The starting design was a 114-residue nanobody directed against the bacterial coenzyme PQQ synthesis protein D (PqqD).

Target sequence: MKLKEGILRHHDRNDEYIGVTTGDLAETFNGMIRYNTTTHFILEKLQADTTKEELITSLCQEYDVTPTEASADLTPLLQELTTLGLLEK

Starting nanobody sequence: QVQLVESGGGLVQAGGSLRLSCAASGSITIDKRAGWYRQAPGKQRELVAAIIGLGMLVYADSVKGRFTLSRDNAKNTVYLQMNSLKPEDTAVYYCNVRARGDYWGQGTQVTVSS

Predicted complex (target, then binder):
């Protein structure tokens, strides 16, 4: 899985990030996302093709979380990105 | 039994503000995905704003910069702060929470007059 091209991402102050859909991607979902440093870490990993298992491993290495906690947080994030049409299979 | 209780809707003049609240019953967790949809007469229900796991916020283009979604986990409540309201924002607003199930509120009317 990989994040689709066409999201302009910007680091706002205070560890907040904004992503805005542009171009052809905006025809799929026209809007914005606002997210924190942890979600930014995940979205950066999604710049290259990866797996849920690799993302869980990365979260466990970077943060003090269990694989079960990481999976519980990742599952709804990845499902919503898929529903919005922002992920490539 | 009703599991999501919406409040805060009403009539407001253009340029005004409203704050919508959605209180979830204690067994429904709001920490995975919670948000608001709206439906105007004769139109399809559309996403307004959602908060997703890891704290990602999604906003429709028509409301970005004007609406702010937040949640209070201690109160098990999701809020939609609606500023700079326009007549085009007139709709029934529905709270939606996705946890182990997919829960919807009954809807609250927001009417923005010129």
């Amino acid at each position: 899985m990989k994040l689709k091209e066409g999201i302009l991402r910007h680091h706002d102050r205070n560890d907040e990030y904004i992503g805005v859909t542009t171009g052809d991607l905006a025809e799929t979902f026209n809007g914005m996302i606002r997210y924190n440093t942890t979600t930014h870490f995940i979205l950066e990993k999604l710049q290259a093709d990866t797996t849920k298992e690799e993302l869980i491993t990365s979260l466990c290495q970077e943060y003090d979380v269990t694989p079960t906690e990481a999976s519980a947080d990742l599952t709804p994030l990845l499902q919503e990105l898929t529903t919005l049409g922002l992920l490539e299979k | 039994q009703v599991q999501l209780v919406e409040s805060g809707g009403g009539l407001v003049q253009a340029g005004g503000s409203l704050r919508l609240s959605c209180a979830a019953s204690g067994s429904i967790t709001i920490d995975k995905r919670a948000g608001w949809y709206r439906q105007a007469p004769g139109k399809q229900r559309e996403l307004v704003a959602a908060i997703i796991g890891l704290g990602m916020l999604v906003y429709a283009d028509s409301v970005k910069g004007r609406f702010t979604l937040s949640r209070d986990n201690a109160k098990n409540t999701v809020y939609l702060q609606m500023n700079s309201l326009k007549p085009e924002d007139t709709a029934v607003y529905y709270c939606n929470v996705r946890a182990r199930g997919d829960y919807w509120g009954q809807g609250t009317q927001v009417t923005v007059s010129s």

All structures and outcomes described here were computed, and none came from an assay. Residues are numbered sequentially along each chain, without an antibody numbering scheme.

The nanobody met PqqD mainly through CDR2. Its L57 and Y59, with framework residue D61, formed backbone hydrogen bonds to target R34, M32 and N30, running alongside a target strand. Binder M56 and V58 faced nonpolar residues of that strand and a neighbouring helix, while I52 and L54 also lay against the helix. From CDR1, R33 formed a salt bridge with target E80. Each new design was built on the best so far, called the baseline, and compared with it.

The first design, V58S, was inferior by the score. Binder V58 had rested against target F29, I33 and L84, and with serine no reliable pose was obtained. A small hydroxyl-bearing side chain is probably a poor match for these hydrophobic neighbours.

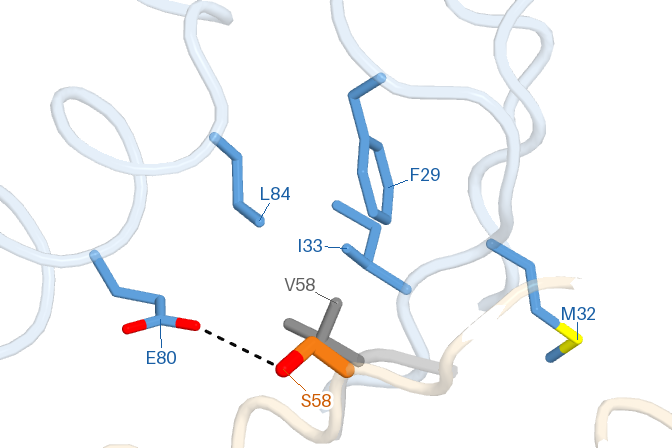
V58S near target F29, I33 and L84, with the old side chain in gray, the new one in orange and target residues in blue. Throughout, dashed lines are the polar contacts of just the one model drawn; the text counts only contacts that most of the models share.

With I52Y/G53S, predicted binding was weaker. Binder I52 had contacted target L77 and E80, and G53 had only grazed D73, P76 and L77. The altered nanobody could not be placed with confidence. Tyrosine may have been too bulky beside the helix, but the two replacements could not be judged separately.

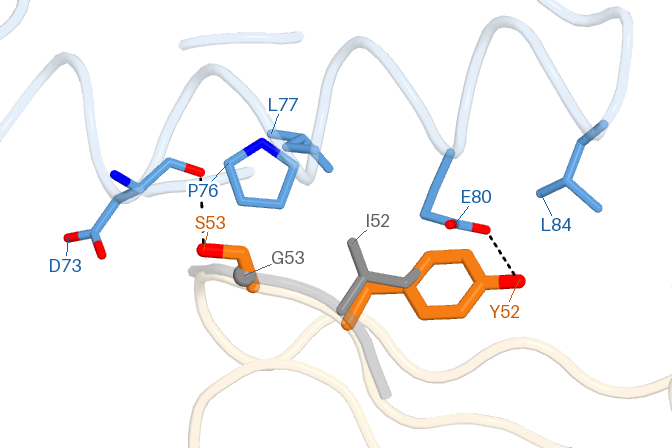
I52Y/G53S beside target D73, P76, L77 and E80.

L54F was predicted to stabilize the complex. Leucine had touched target D73 and hydrogen-bonded through its backbone to N36 and T39. Phenylalanine kept the N36 bond and the D73 contact, gave up the T39 bond, and reached T38, I42, L74 and L77. The ring appeared to fill a largely nonpolar space between two helices, and this design became the baseline.

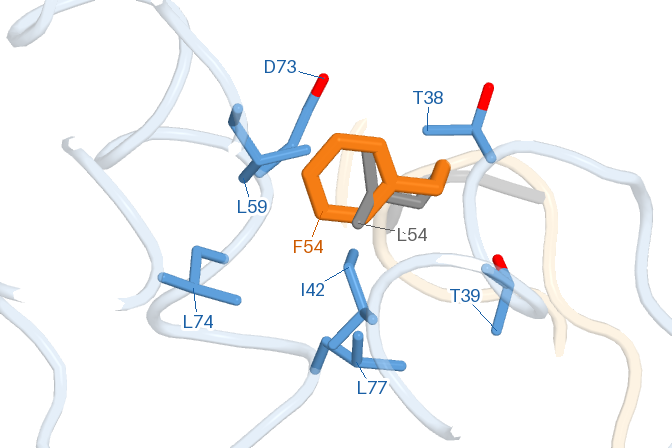
L54F among target T38, T39, I42, D73, L74 and L77.

Predicted affinity was much lower for L57N. Binder L57 had paired with the backbone of target R34 and also lain against that residue, whereas asparagine left the pose uncertain. Asparagine has the same backbone groups, so the likelier causes were its loss of nonpolar surface and its weaker preference for strands.

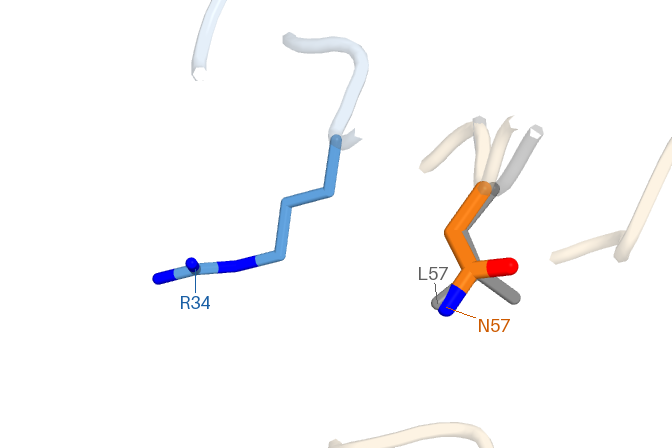
L57N beside target R34.

Y59W was computed to be strongly unfavorable. Binder Y59 had combined a backbone hydrogen bond to target M32 with close contact against it. No dependable arrangement emerged with tryptophan, whose larger ring may not have fitted along the strand.

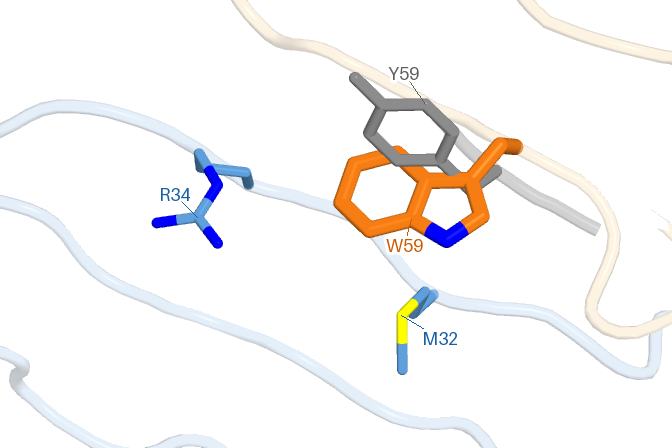
Y59W near target M32 and R34.

For V58I, predicted binding was stronger. Isoleucine retained the valine's contacts with target F29, I33 and L84 and added one with E80. The extra carbon probably filled the site more fully while preserving the β-branching that suits a strand. The replacement joined L54F in the baseline.

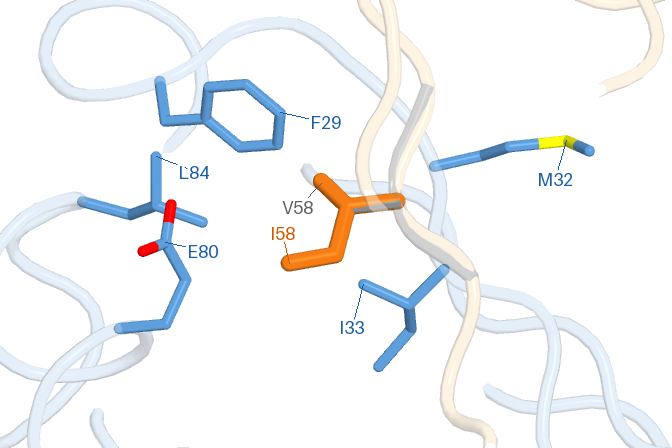
V58I among target F29, I33, E80 and L84.

The pair I52F/G55Y was far inferior by the score. Binder I52 had lain against target L77 and E80, G55 had just brushed R34, and the new design gave no trustworthy pose. Either ring could have crowded the interface, and the loop may also have needed the flexibility of glycine.

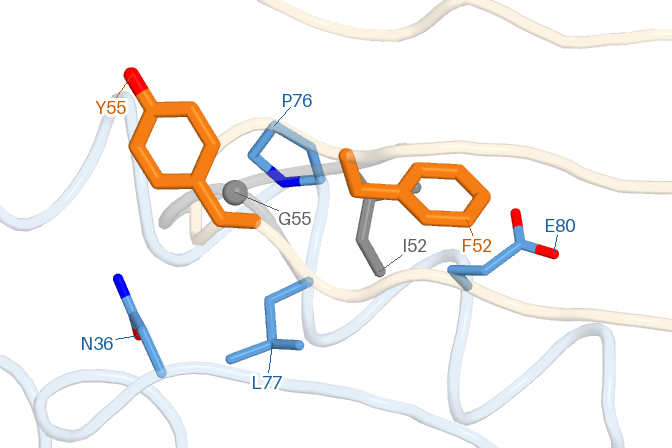
I52F/G55Y near target N36, P76, L77 and E80.

M56N was predicted to destabilize the complex severely. The binder's methionine had reached target I33, Y35, L77 and L81, spanning strand and helix. With asparagine the binding mode was unresolved, as might be expected from putting a short polar amide in a hydrophobic pocket.

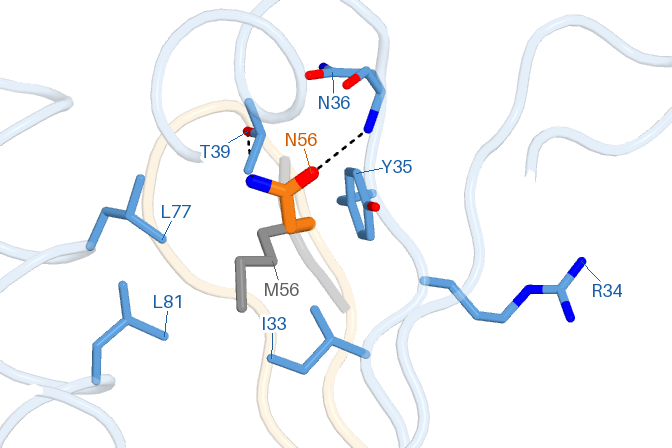
M56N among target I33, Y35, L77 and L81.

F54H left predicted affinity essentially unchanged. Histidine gave up the N36 bond and the contacts with target T38, I42, L59, L74 and L77, but stayed against D73 and hydrogen-bonded to it. Elsewhere, binder K32 lost its salt bridge to D73 and its contact with A72, and I52 shifted from L77 to P76. The new bond may have offset these losses, though the contacts did not fully explain the tie. The baseline kept phenylalanine.

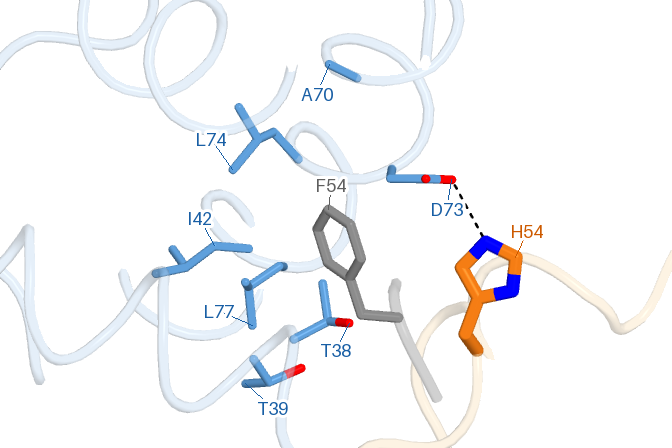
F54H among target T38, I42, D73, L74 and L77.

With G55K, predicted binding was much weaker. Where glycine had scarcely met target R34, lysine contacted N36. Binder L57 lost its packing against R34, K32 left A72, and I52 moved from L77 to P76. A side chain here may have distorted the loop, or its positive charge may have been unwelcome near R34.

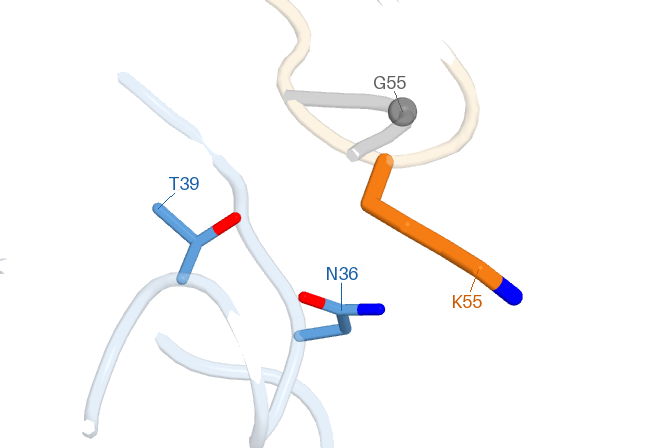
G55K near target N36 and T39.

G53H/L57W was also computed to be highly unfavorable. Binder G53 had sat at the edge of target D73, P76 and L77, and L57 had paired with R34. The model was too uncertain to assign new contacts. Both replacements added considerable bulk, and neither could be singled out.

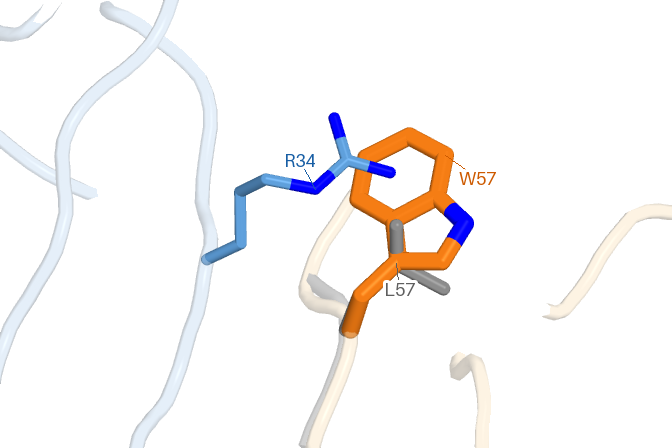
The L57W replacement beside target R34.

R33Y/F54G was inferior by the score. Binder Y33 still touched target E80 but could not form arginine's salt bridge, and G54 kept only a marginal contact with N36 in place of the ring's extensive packing. The K32 salt bridge to target D73 also disappeared. Lost charge pairing and an emptied pocket were both plausible causes.

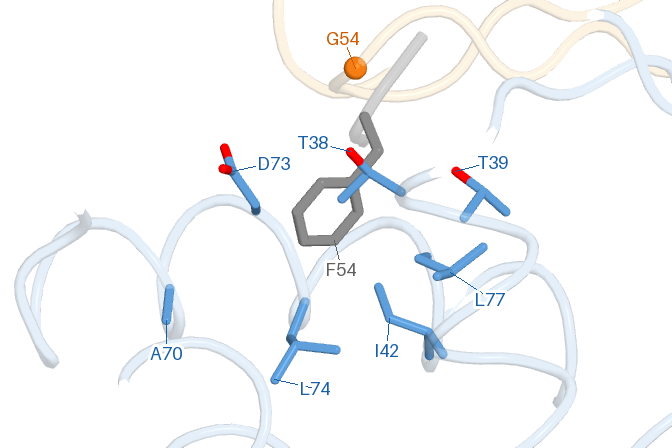
The F54G replacement near target T38, I42, D73, L74 and L77.

Predicted affinity was far lower for I58L. Leucine maintained contact with target I33, E80 and L84 but no longer reached F29. Since the two side chains are isomers, the result pointed to shape: the β-branch shared by valine and isoleucine seemed to matter as well as hydrophobicity.

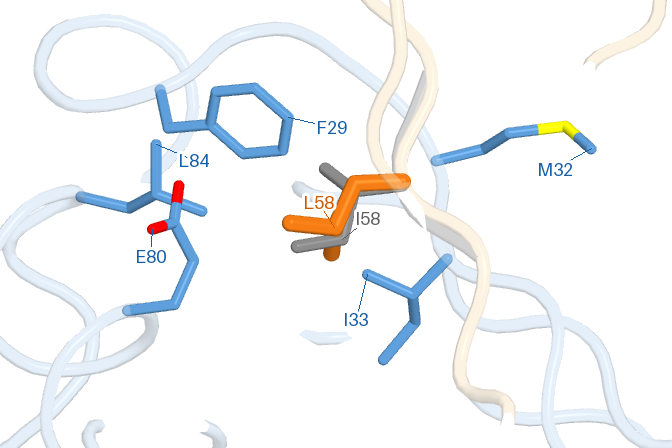
I58L among target F29, I33, E80 and L84.

I52V/G53S was predicted to stabilize the complex greatly. Valine kept the contact with target E80 and exchanged L77 for P76. Serine, where glycine had made only glancing contact, settled against D73 and hydrogen-bonded to the backbone of D73 and L77. Binder M56 gained target T39, while K32 lost A72 and I58 lost I33. The smaller residue at 52 may have let serine approach the helix, which would fit the earlier result for G53S alongside tyrosine. Neither replacement was tested alone, and both entered the baseline.

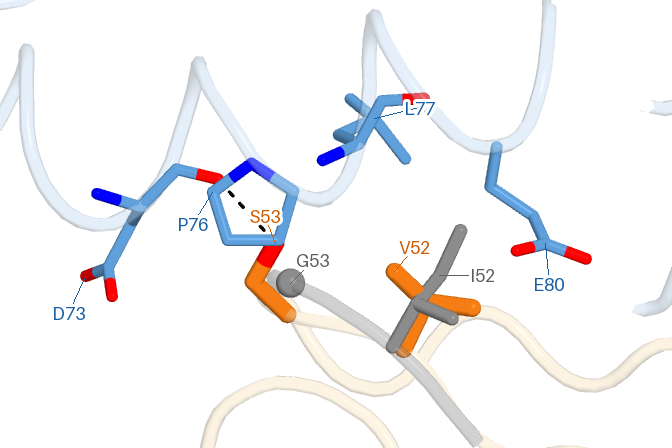
I52V/G53S beside target D73, P76, L77 and E80.

On this new baseline, F54H made predicted binding much weaker. Histidine retained the backbone bond to target N36 and touched T38 and D73, but lost I42, L74 and L77. Binder M56 also lost I33 and L77, although V52 and I58 picked up L77 and I33, respectively. This time histidine formed no hydrogen bond with D73, so there may have been little to compensate for the lost packing. The effect of the same replacement evidently depended on its surroundings.

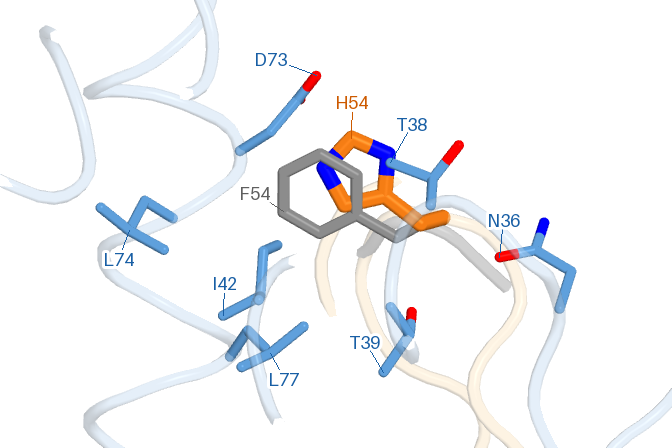
F54H among target N36, T38, I42, D73, L74 and L77.

Y59R was far inferior by the score. Arginine preserved both the backbone bond and the packing with target M32. Farther away, binder F54 lost L74, M56 lost T39 and I58 regained I33. These small shifts did not readily account for so large an effect, although a positive charge near target R34 may have contributed.

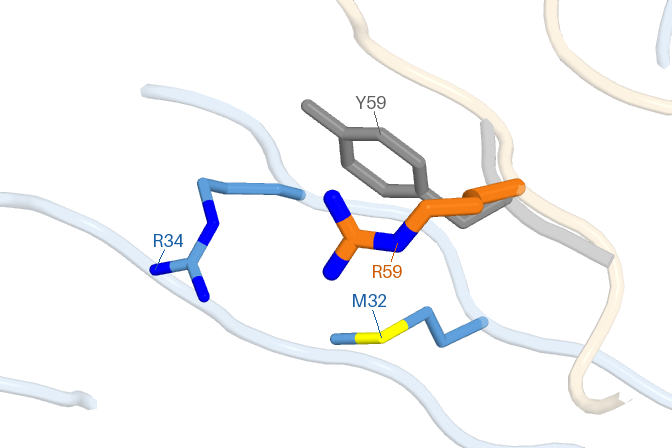
Y59R near target M32 and R34.

M56F was computed to be unfavorable. Phenylalanine kept the methionine's contacts with target I33, Y35, T39 and L77 and added L81, while binder Y59 gained R34. The contacts alone therefore did not explain the outcome. The pocket may accommodate a flexible chain more easily than a rigid ring.

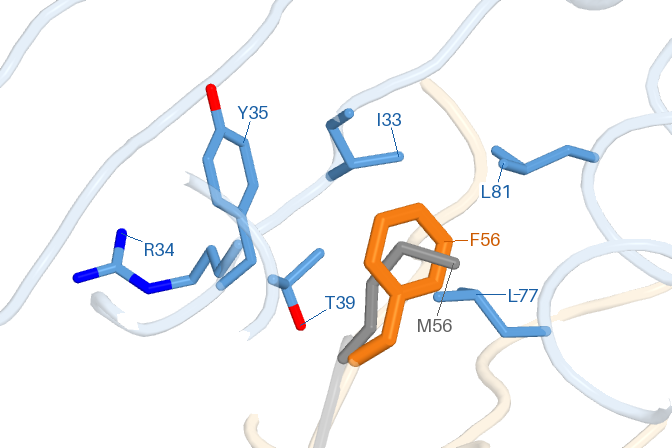
M56F among target I33, Y35, T39, L77 and L81.

The best design overall carried I52V/G53S/L54F/V58I. It was far superior to the starting design by the score, and its interface was modelled with confidence.

Final nanobody sequence: QVQLVESGGGLVQAGGSLRLSCAASGSITIDKRAGWYRQAPGKQRELVAAIVSFGMLIYADSVKGRFTLSRDNAKNTVYLQMNSLKPEDTAVYYCNVRARGDYWGQGTQVTVSS

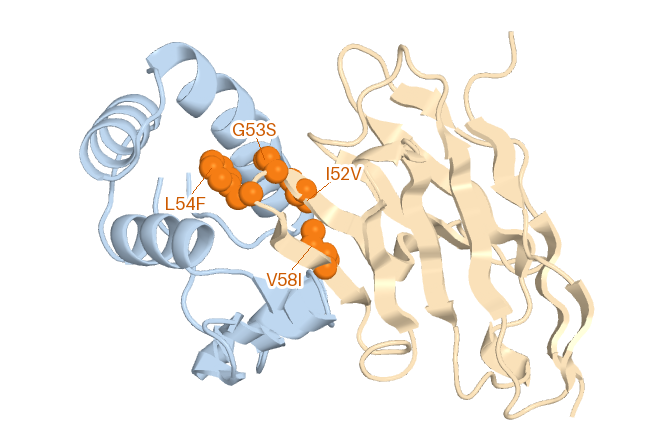
The final complex, with the target in pale blue, the binder in pale orange and the side chains that differ from the start as orange spheres.

Taken together, the predictions favored a binder that pairs its backbone with target N30, M32 and R34 and fits closely against the adjacent helices. Three nonpolar binder positions anchored it: phenylalanine at 54 for target I42, L74 and L77, flexible methionine at 56 for I33, Y35 and L77, and β-branched isoleucine at 58 for F29 and L84. Valine at 52 together with serine at 53 suited the helix around target D73 to E80, where binder K32 and R33 supplied salt bridges. G55, L57 and Y59 were best left unchanged. The predictions argued against small polar residues at 56 to 58, a ring at 56, leucine at 58, and histidine at 54 once V52 and S53 were present. Large side chains at 52, 53 and 55 appeared only in disfavored designs, although mostly alongside a second replacement.